# Fitting a nanobody to a GIY-YIG nuclease family protein

Our target is a GIY-YIG nuclease family protein from Alphaproteobacteria: MTMEKSRRKELVRDFKKREALPGIFAVRCLATGEVWIGPSRNLEAQQNSIWFQLRLGNHRVTAMQAAWNAHGEENLVYEIVERMEDADMTPYLLQSLLKERLAFWRKELSAGLAVG

Our starting binder is a nanobody: EVQLVESGGGLVQPGRSLTLSCAASGFISSSNVMGWYRQAPGKQRELVAAMRLDRTAFADSVKGRFTISRDNAKNSIYLQMNSLRPEDTALYYCAILKSVGGPVLDEDDFDYWGQGTQVTVSS

Computed backbone of the complex, before any changes:
């Protein structure tokens, strides 16, 4: 079944708002100590998406891809830094909050960005 | 513009095999991510298999049972599904991402989607 892109996005957004907890995640390389952080609309699904990209050699953050290639899947760990507990925010307010919290944690952790 | 048409779905008994096909019209590079998603009723759509260049990746739930391949001469992508289980029942979609992906392989990032083909695994 092929859905219109607009309708498909609406359905996906509805599922994500009901079940997702947004927030800030980190990927840490155990071998090097490097840390990358990023925002996510769905922290629980985020690792699978990142790991698929890394397995395919397709992650935009070249330092993270290089760490994966050099040290292997076992040496990268996914961590949740902060969960946003209010799932009823409008998309605009959520985006603004995630940006603010990302900037806070980037400074606190002296971390690279997991987003390009 | 790329159009994707899936085929090969159907009703099968548990333990049997099916091969899904995705015929593409338009140019597809091996450096694109080509993937298969599935969506069961009442559940979120999930990426089950993907390939790029000579690399493949699979969801844990299908690893060892499903394989993914391409045939450049036919401009087609295949999902071989072995040892099918009732929980594999879903609408299966072929999808293509042309750009290098971000930190999230979000469904919204994929550039082209097929209409889906139904797979039902039942006694």

The site we will follow runs from target Asn48 to Asn69. Its helices offer hydrophobic Phe52 and Leu56 among polar neighbours such as Ser49, Gln53 and Arg55, and a loop adds Gly57, Asn58 and Arg60.

Nothing here comes from experiment: structures and outcomes alike are computational predictions. Each step mutates the binder and is compared with the best design so far, beginning with a nanobody that has no reliable placement on the target. Numbering is sequential along each chain and follows no antibody scheme.

## 1. Val33 to Trp, Ala59 to Met

We begin by enlarging Val33 in CDR1 and Ala59 in CDR2, neither of which has contacts we can assign. The modelled interface deteriorates, and we keep the starting design. The variant's placement is also uncertain, so contacts cannot tell us why.

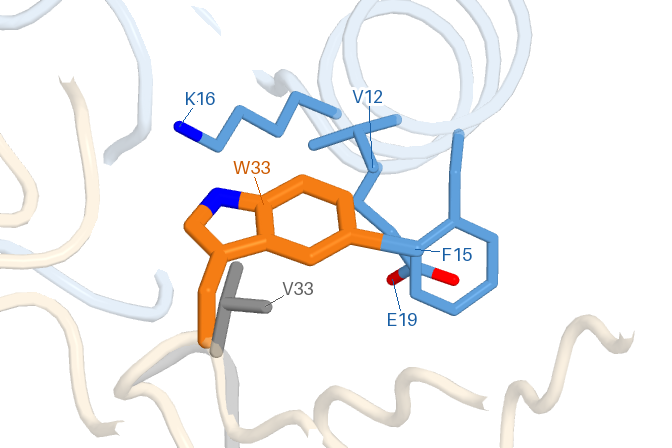
Val33 to Trp, with the old side chain gray, the new one orange, and target Val12, Phe15, Lys16 and Glu19 blue. Dashes in these pictures mark polar contacts in a single prediction; a bond that most other predictions lack is treated as absent in the text.

## 2. Leu105 to Ile

In CDR3, Leu105, whose partners are unknown, becomes its isomer isoleucine. The modelled interface is essentially unchanged. Moving the branch of this hydrophobic side chain does not settle the pose, and leucine stays.

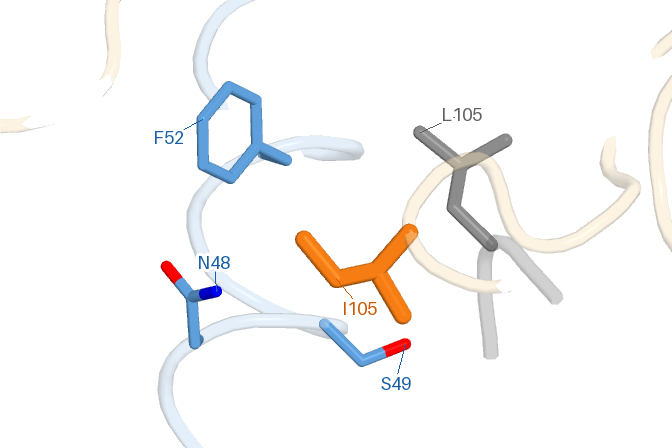
Leu105 to Ile, with target Asn48, Ser49 and Phe52.

## 3. Arg55 to Tyr, Thr56 to Val

These CDR2 mutations remove the charge of Arg55 and the hydroxyl of Thr56, again with no established contacts to go on. Together they make the modelled interface deteriorate, so both are dropped. The pose remains unresolved, and we cannot separate their effects.

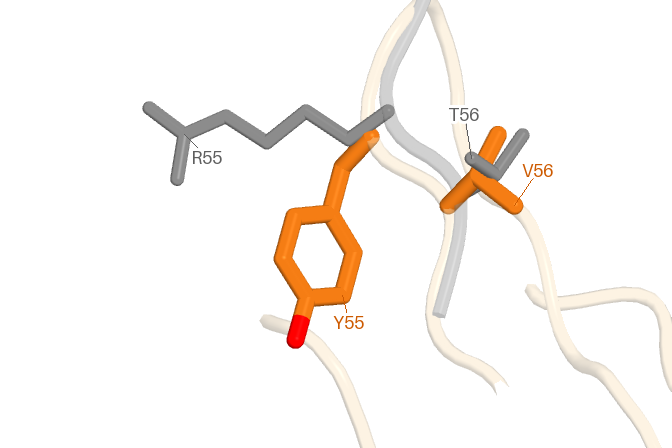
Arg55 to Tyr and Thr56 to Val, with no target residue near enough to draw.

## 4. Ala59 to Met

Now Ala59, with no known partner, becomes methionine on its own. The modelled interface holds about level, and we keep alanine. This variant can be placed, but its methionine only grazes target Phe52. The result suggests that the loss in step 1 involves the tryptophan, alone or in combination.

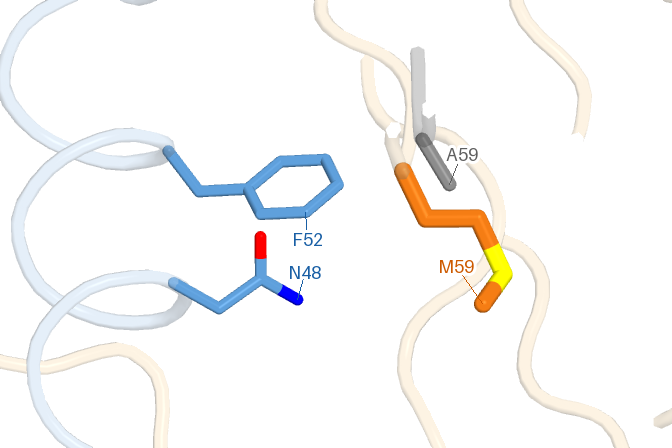
Ala59 to Met, with target Asn48 and Phe52.

## 5. Leu97 to Lys, Gly101 to Asp

Here opposite charges enter CDR3, replacing a leucine and a glycine whose contacts are undefined. The modelled interface deteriorates, and neither is kept. Losing glycine's flexibility could matter, but without a dependable pose that is only a guess.

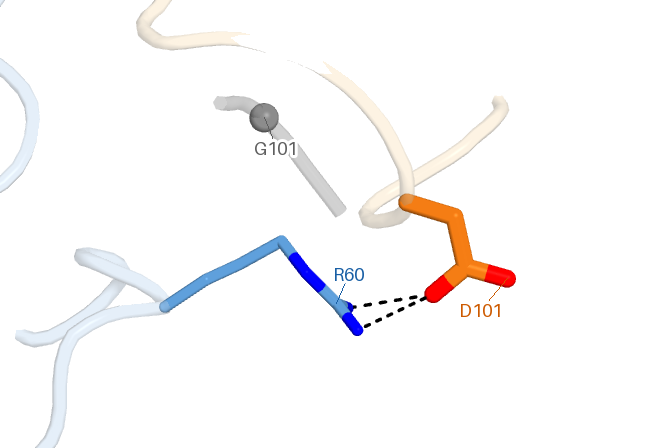
Gly101 to Asp, with target Arg60.

## 6. Val104 to Thr, Leu105 to Thr

Two hydrophobic CDR3 neighbours, still without assigned partners, become small, polar threonines. The modelled interface improves, and this becomes the best design so far.

We now have a pose to read, yet binder Thr104 only brushes target Gly116, and Thr105 makes no consistent contact. Those contacts do not explain the gain, and neither mutation can claim it alone.

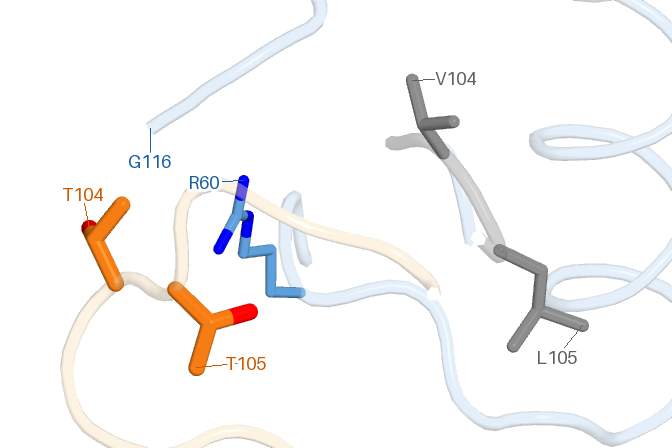
Val104 to Thr and Leu105 to Thr, with target Arg60 and Gly116.

## 7. Ala57 to Tyr, Leu97 to Ile

Ala57 in CDR2 rests against target Arg55, while Leu97 in CDR3 lightly touches target Gln53 and Asn58. With tyrosine and isoleucine in their places, the modelled interface deteriorates sharply, and we discard the pair.

The binder can no longer be placed reliably. An aromatic ring may not fit where a methyl group sits against the helix, though the isoleucine could also contribute.

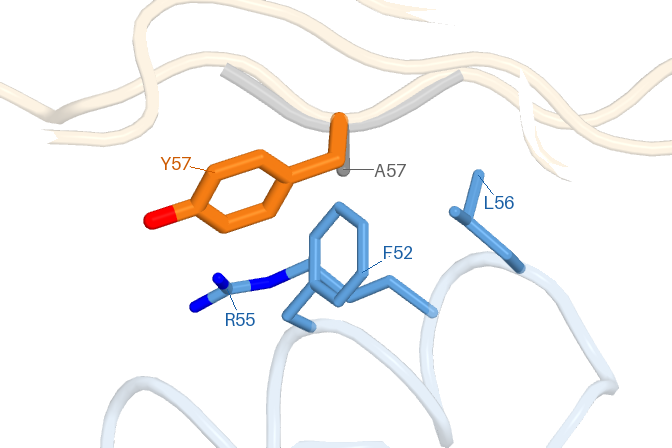
Ala57 to Tyr, with target Phe52, Arg55 and Leu56.

## 8. Arg52 to Pro, Asp106 to Gln

Arg52 in CDR2 hydrogen-bonds to target Asn58 and to the backbone of target Leu56 and Gly57, while lying against Leu56 and Asn58. Asp106 in CDR3 has no steady partner. Replacing both brings a large deterioration in the modelled interface, so neither change survives.

The pose becomes uncertain. Proline cannot donate arginine's hydrogen bonds and also restricts the backbone, which makes it the likelier cause, although this step does not isolate it.

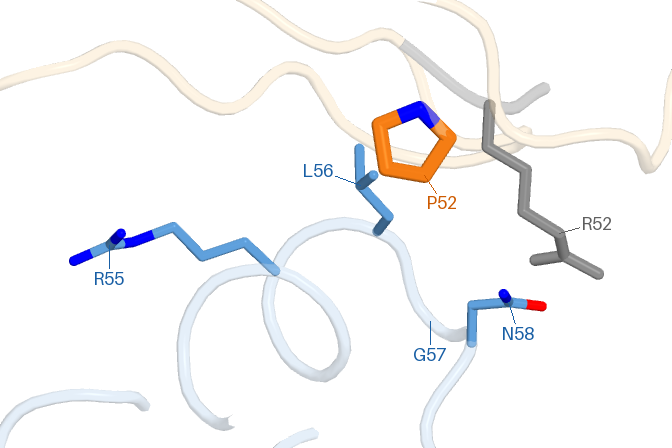
Arg52 to Pro, with target Arg55, Leu56, Gly57 and Asn58.

## 9. Arg55 to Glu, Ala57 to Thr

The binder's Arg55 lies along target Leu56 and Gly57 and hydrogen-bonds to target Asn69. Binder Ala57 meets the target's own Arg55. After these mutations the modelled interface deteriorates, and we set them aside.

No trustworthy pose remains. Reversing the charge at 55 or adding a branched side chain at 57 could each disturb the fit of CDR2.

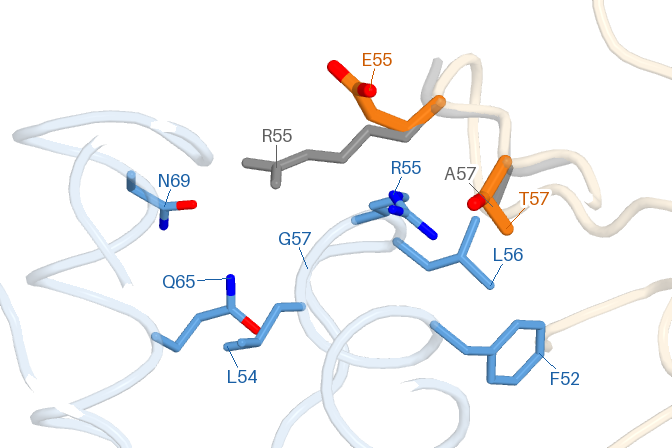
Arg55 to Glu and Ala57 to Thr, with target residues including Phe52, Arg55, Leu56, Gly57 and Asn69.

## 10. Pro103 to Asn, Thr104 to Val

Back in CDR3, Pro103, which has no lasting contact, becomes asparagine, and Thr104, which skims target Gly116, returns to valine. The modelled interface improves, and we carry both forward.

Binder Asn103 hydrogen-bonds to target Ser49. Val104 nestles against target Phe52, Gln53 and Leu56, and its backbone bonds to Gln53, as does that of binder Gly101. Elsewhere, binder Ala50 shifts from target Phe52 to Leu56, and the Arg55 residues of the two chains meet. Target Asn58 loses its packing with binder Val33 and its hydrogen bond with binder Arg52.

Plausibly, valine suits the hydrophobic patch while removing proline lets the loop settle, but the credit belongs to the pair.

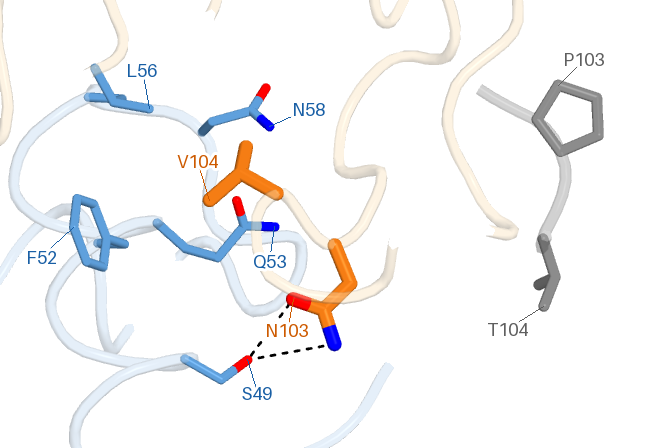
Pro103 to Asn and Thr104 to Val, with target Ser49, Phe52, Gln53, Leu56 and Asn58.

## 11. Arg52 to Ser

Arg52 still bonds to the backbone of target Leu56 and Gly57 and leans on Leu56 and Asn58. When it alone becomes serine, the modelled interface deteriorates severely, so arginine stays.

The variant has no dependable placement. Serine can hydrogen-bond, but it is probably too short to reach that backbone or replace the packing.

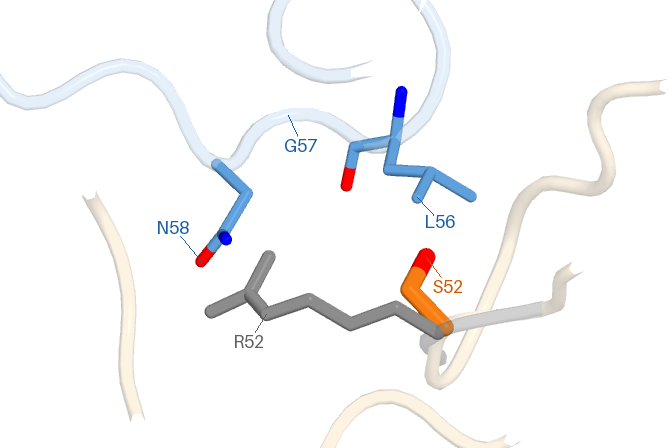
Arg52 to Ser, with target Leu56, Gly57 and Asn58.

## 12. Asn103 to Ser, Thr105 to Leu

Both CDR3 residues now hydrogen-bond to target Ser49, and Thr105 also sits against Ser49 and Phe52. Serine and leucine make the modelled interface deteriorate greatly, and we keep neither.

Binder Ser103 bonds to target Ser49 through its backbone, while Leu105 hardly reaches that residue. Binder Val104 loses target Leu56, although Val33 regains target Asn58. Leucine lacks threonine's hydroxyl, and its bulk may displace the loop. That would fit step 6, but both comparisons involve a second mutation.

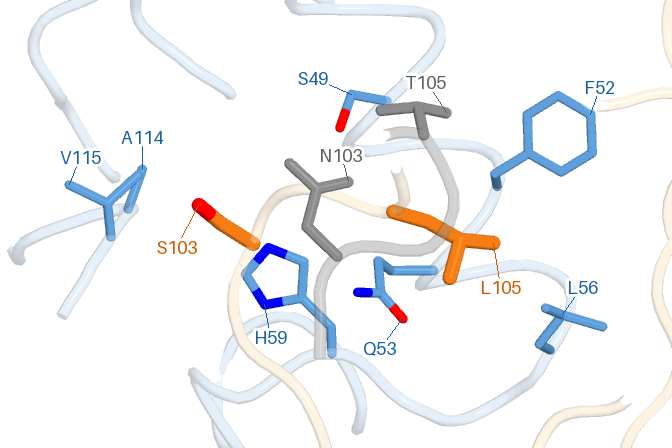
Asn103 to Ser and Thr105 to Leu, with target residues including Ser49, Phe52, Gln53 and Leu56.

## 13. Phe110 to Tyr

This mutation adds a hydroxyl to Phe110, a CDR3 residue with no persistent target contact. The modelled interface improves, giving us a new best design so far. Tyrosine has no steady partner either, so contacts leave the gain unexplained. An indirect effect on loop shape is possible.

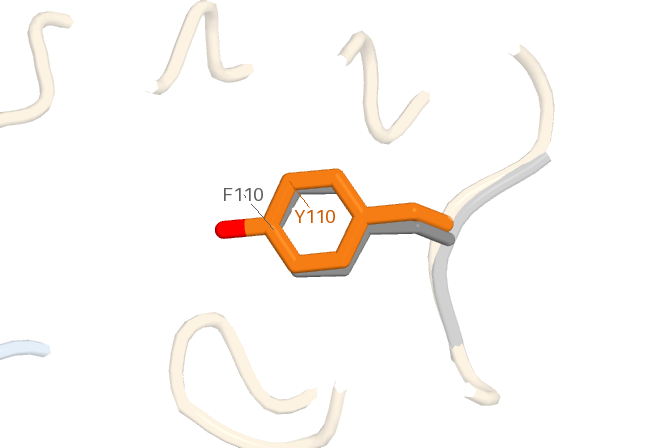
Phe110 to Tyr, with no target residue near enough to draw.

## 14. Gly101 to Asn

At this point Gly101 in CDR3 uses its backbone to hydrogen-bond to target Asn58 and Arg60. Give it an asparagine side chain, and the modelled interface deteriorates, so we retain glycine.

Asn101 only grazes target Arg60, and binder Gly102 loses its backbone bond to target Gln53. The loop probably needs glycine's small size or flexibility to present its backbone.

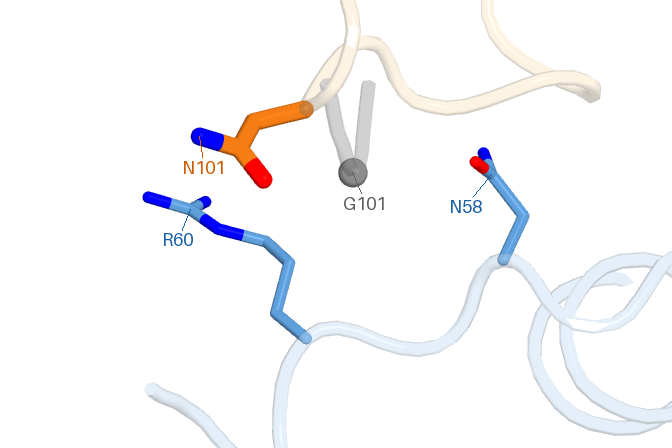
Gly101 to Asn, with target Asn58 and Arg60.

## 15. Val33 to Gln, Arg52 to Trp

Val33 makes glancing contact with target Leu56 and Asn58, while Arg52 packs against both and bonds to the target backbone. The modelled interface deteriorates steeply with this pair, which we leave behind.

The placement is again unreliable. Tryptophan is large but probably cannot reproduce arginine's hydrogen bonding, and the glutamine may add to the loss.

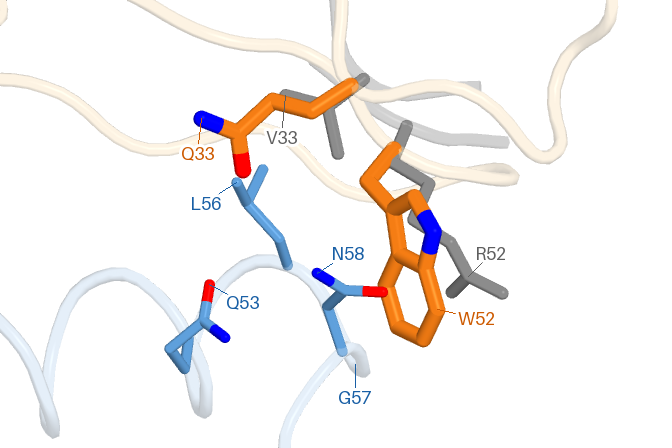
Val33 to Gln and Arg52 to Trp, with target Gln53, Leu56, Gly57 and Asn58.

## 16. Arg55 to Lys

Binder Arg55 lies across target Arg55, Leu56 and Gly57 and hydrogen-bonds to target Asn69. Lysine leaves the modelled interface much the same, and arginine stays.

The packing persists without the bond to Asn69. This suggests that a long, positively charged side chain matters more here than that particular bond.

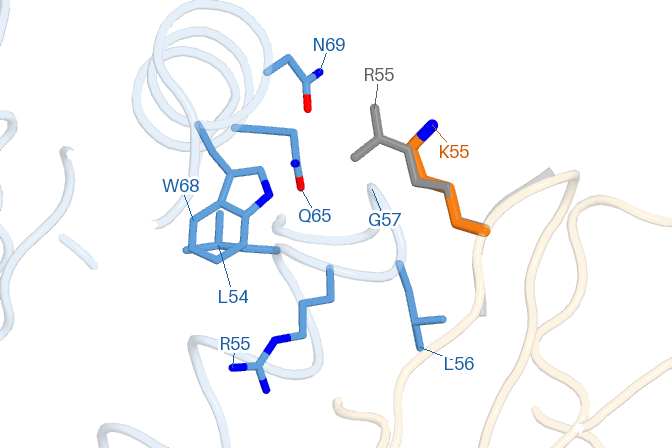
Arg55 to Lys, with target residues including Arg55, Leu56, Gly57 and Asn69.

## What this target wants

The best design overall comes from step 13 and carries Pro103 to Asn, Leu105 to Thr and Phe110 to Tyr: EVQLVESGGGLVQPGRSLTLSCAASGFISSSNVMGWYRQAPGKQRELVAAMRLDRTAFADSVKGRFTISRDNAKNSIYLQMNSLRPEDTALYYCAILKSVGGNVTDEDDYDYWGQGTQVTVSS

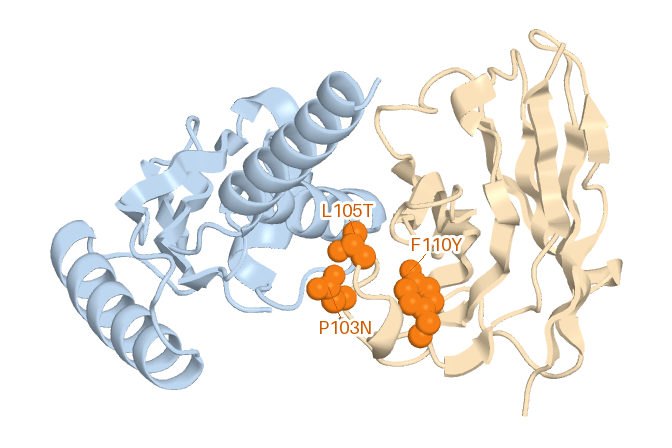
The whole final complex, with the target pale blue, the binder pale orange, and side chains that differ from the start as orange spheres.

Its modelled interface is far better than the start's, though predicted with only moderate confidence.

In CDR2, the predictions favor Arg52 reaching the backbone of target Leu56 and Gly57, a long basic side chain at 55, and probably a small one at 57. Binder Ala50, Ala57 and framework Leu47 help cover the patch formed by target Phe52 and Leu56. Framework Lys63 lies near target Arg55, a possible repulsion that remains untested.

In CDR3, they favor glycines at 101 and 102, whose backbones engage target Gln53, Asn58 and Arg60. Hydrophobic Val104 sits on the patch, flanked by polar Asn103 and Thr105 bonding to target Ser49. Tyrosine is preferred to phenylalanine at 110, for reasons the contacts do not reveal.

The predictions argue most directly against replacing binder Arg52 or adding a side chain at Gly101. On the less certain evidence of paired mutations, they also discourage bulk at 33 or 57, an acid at 55, and leucine at 105.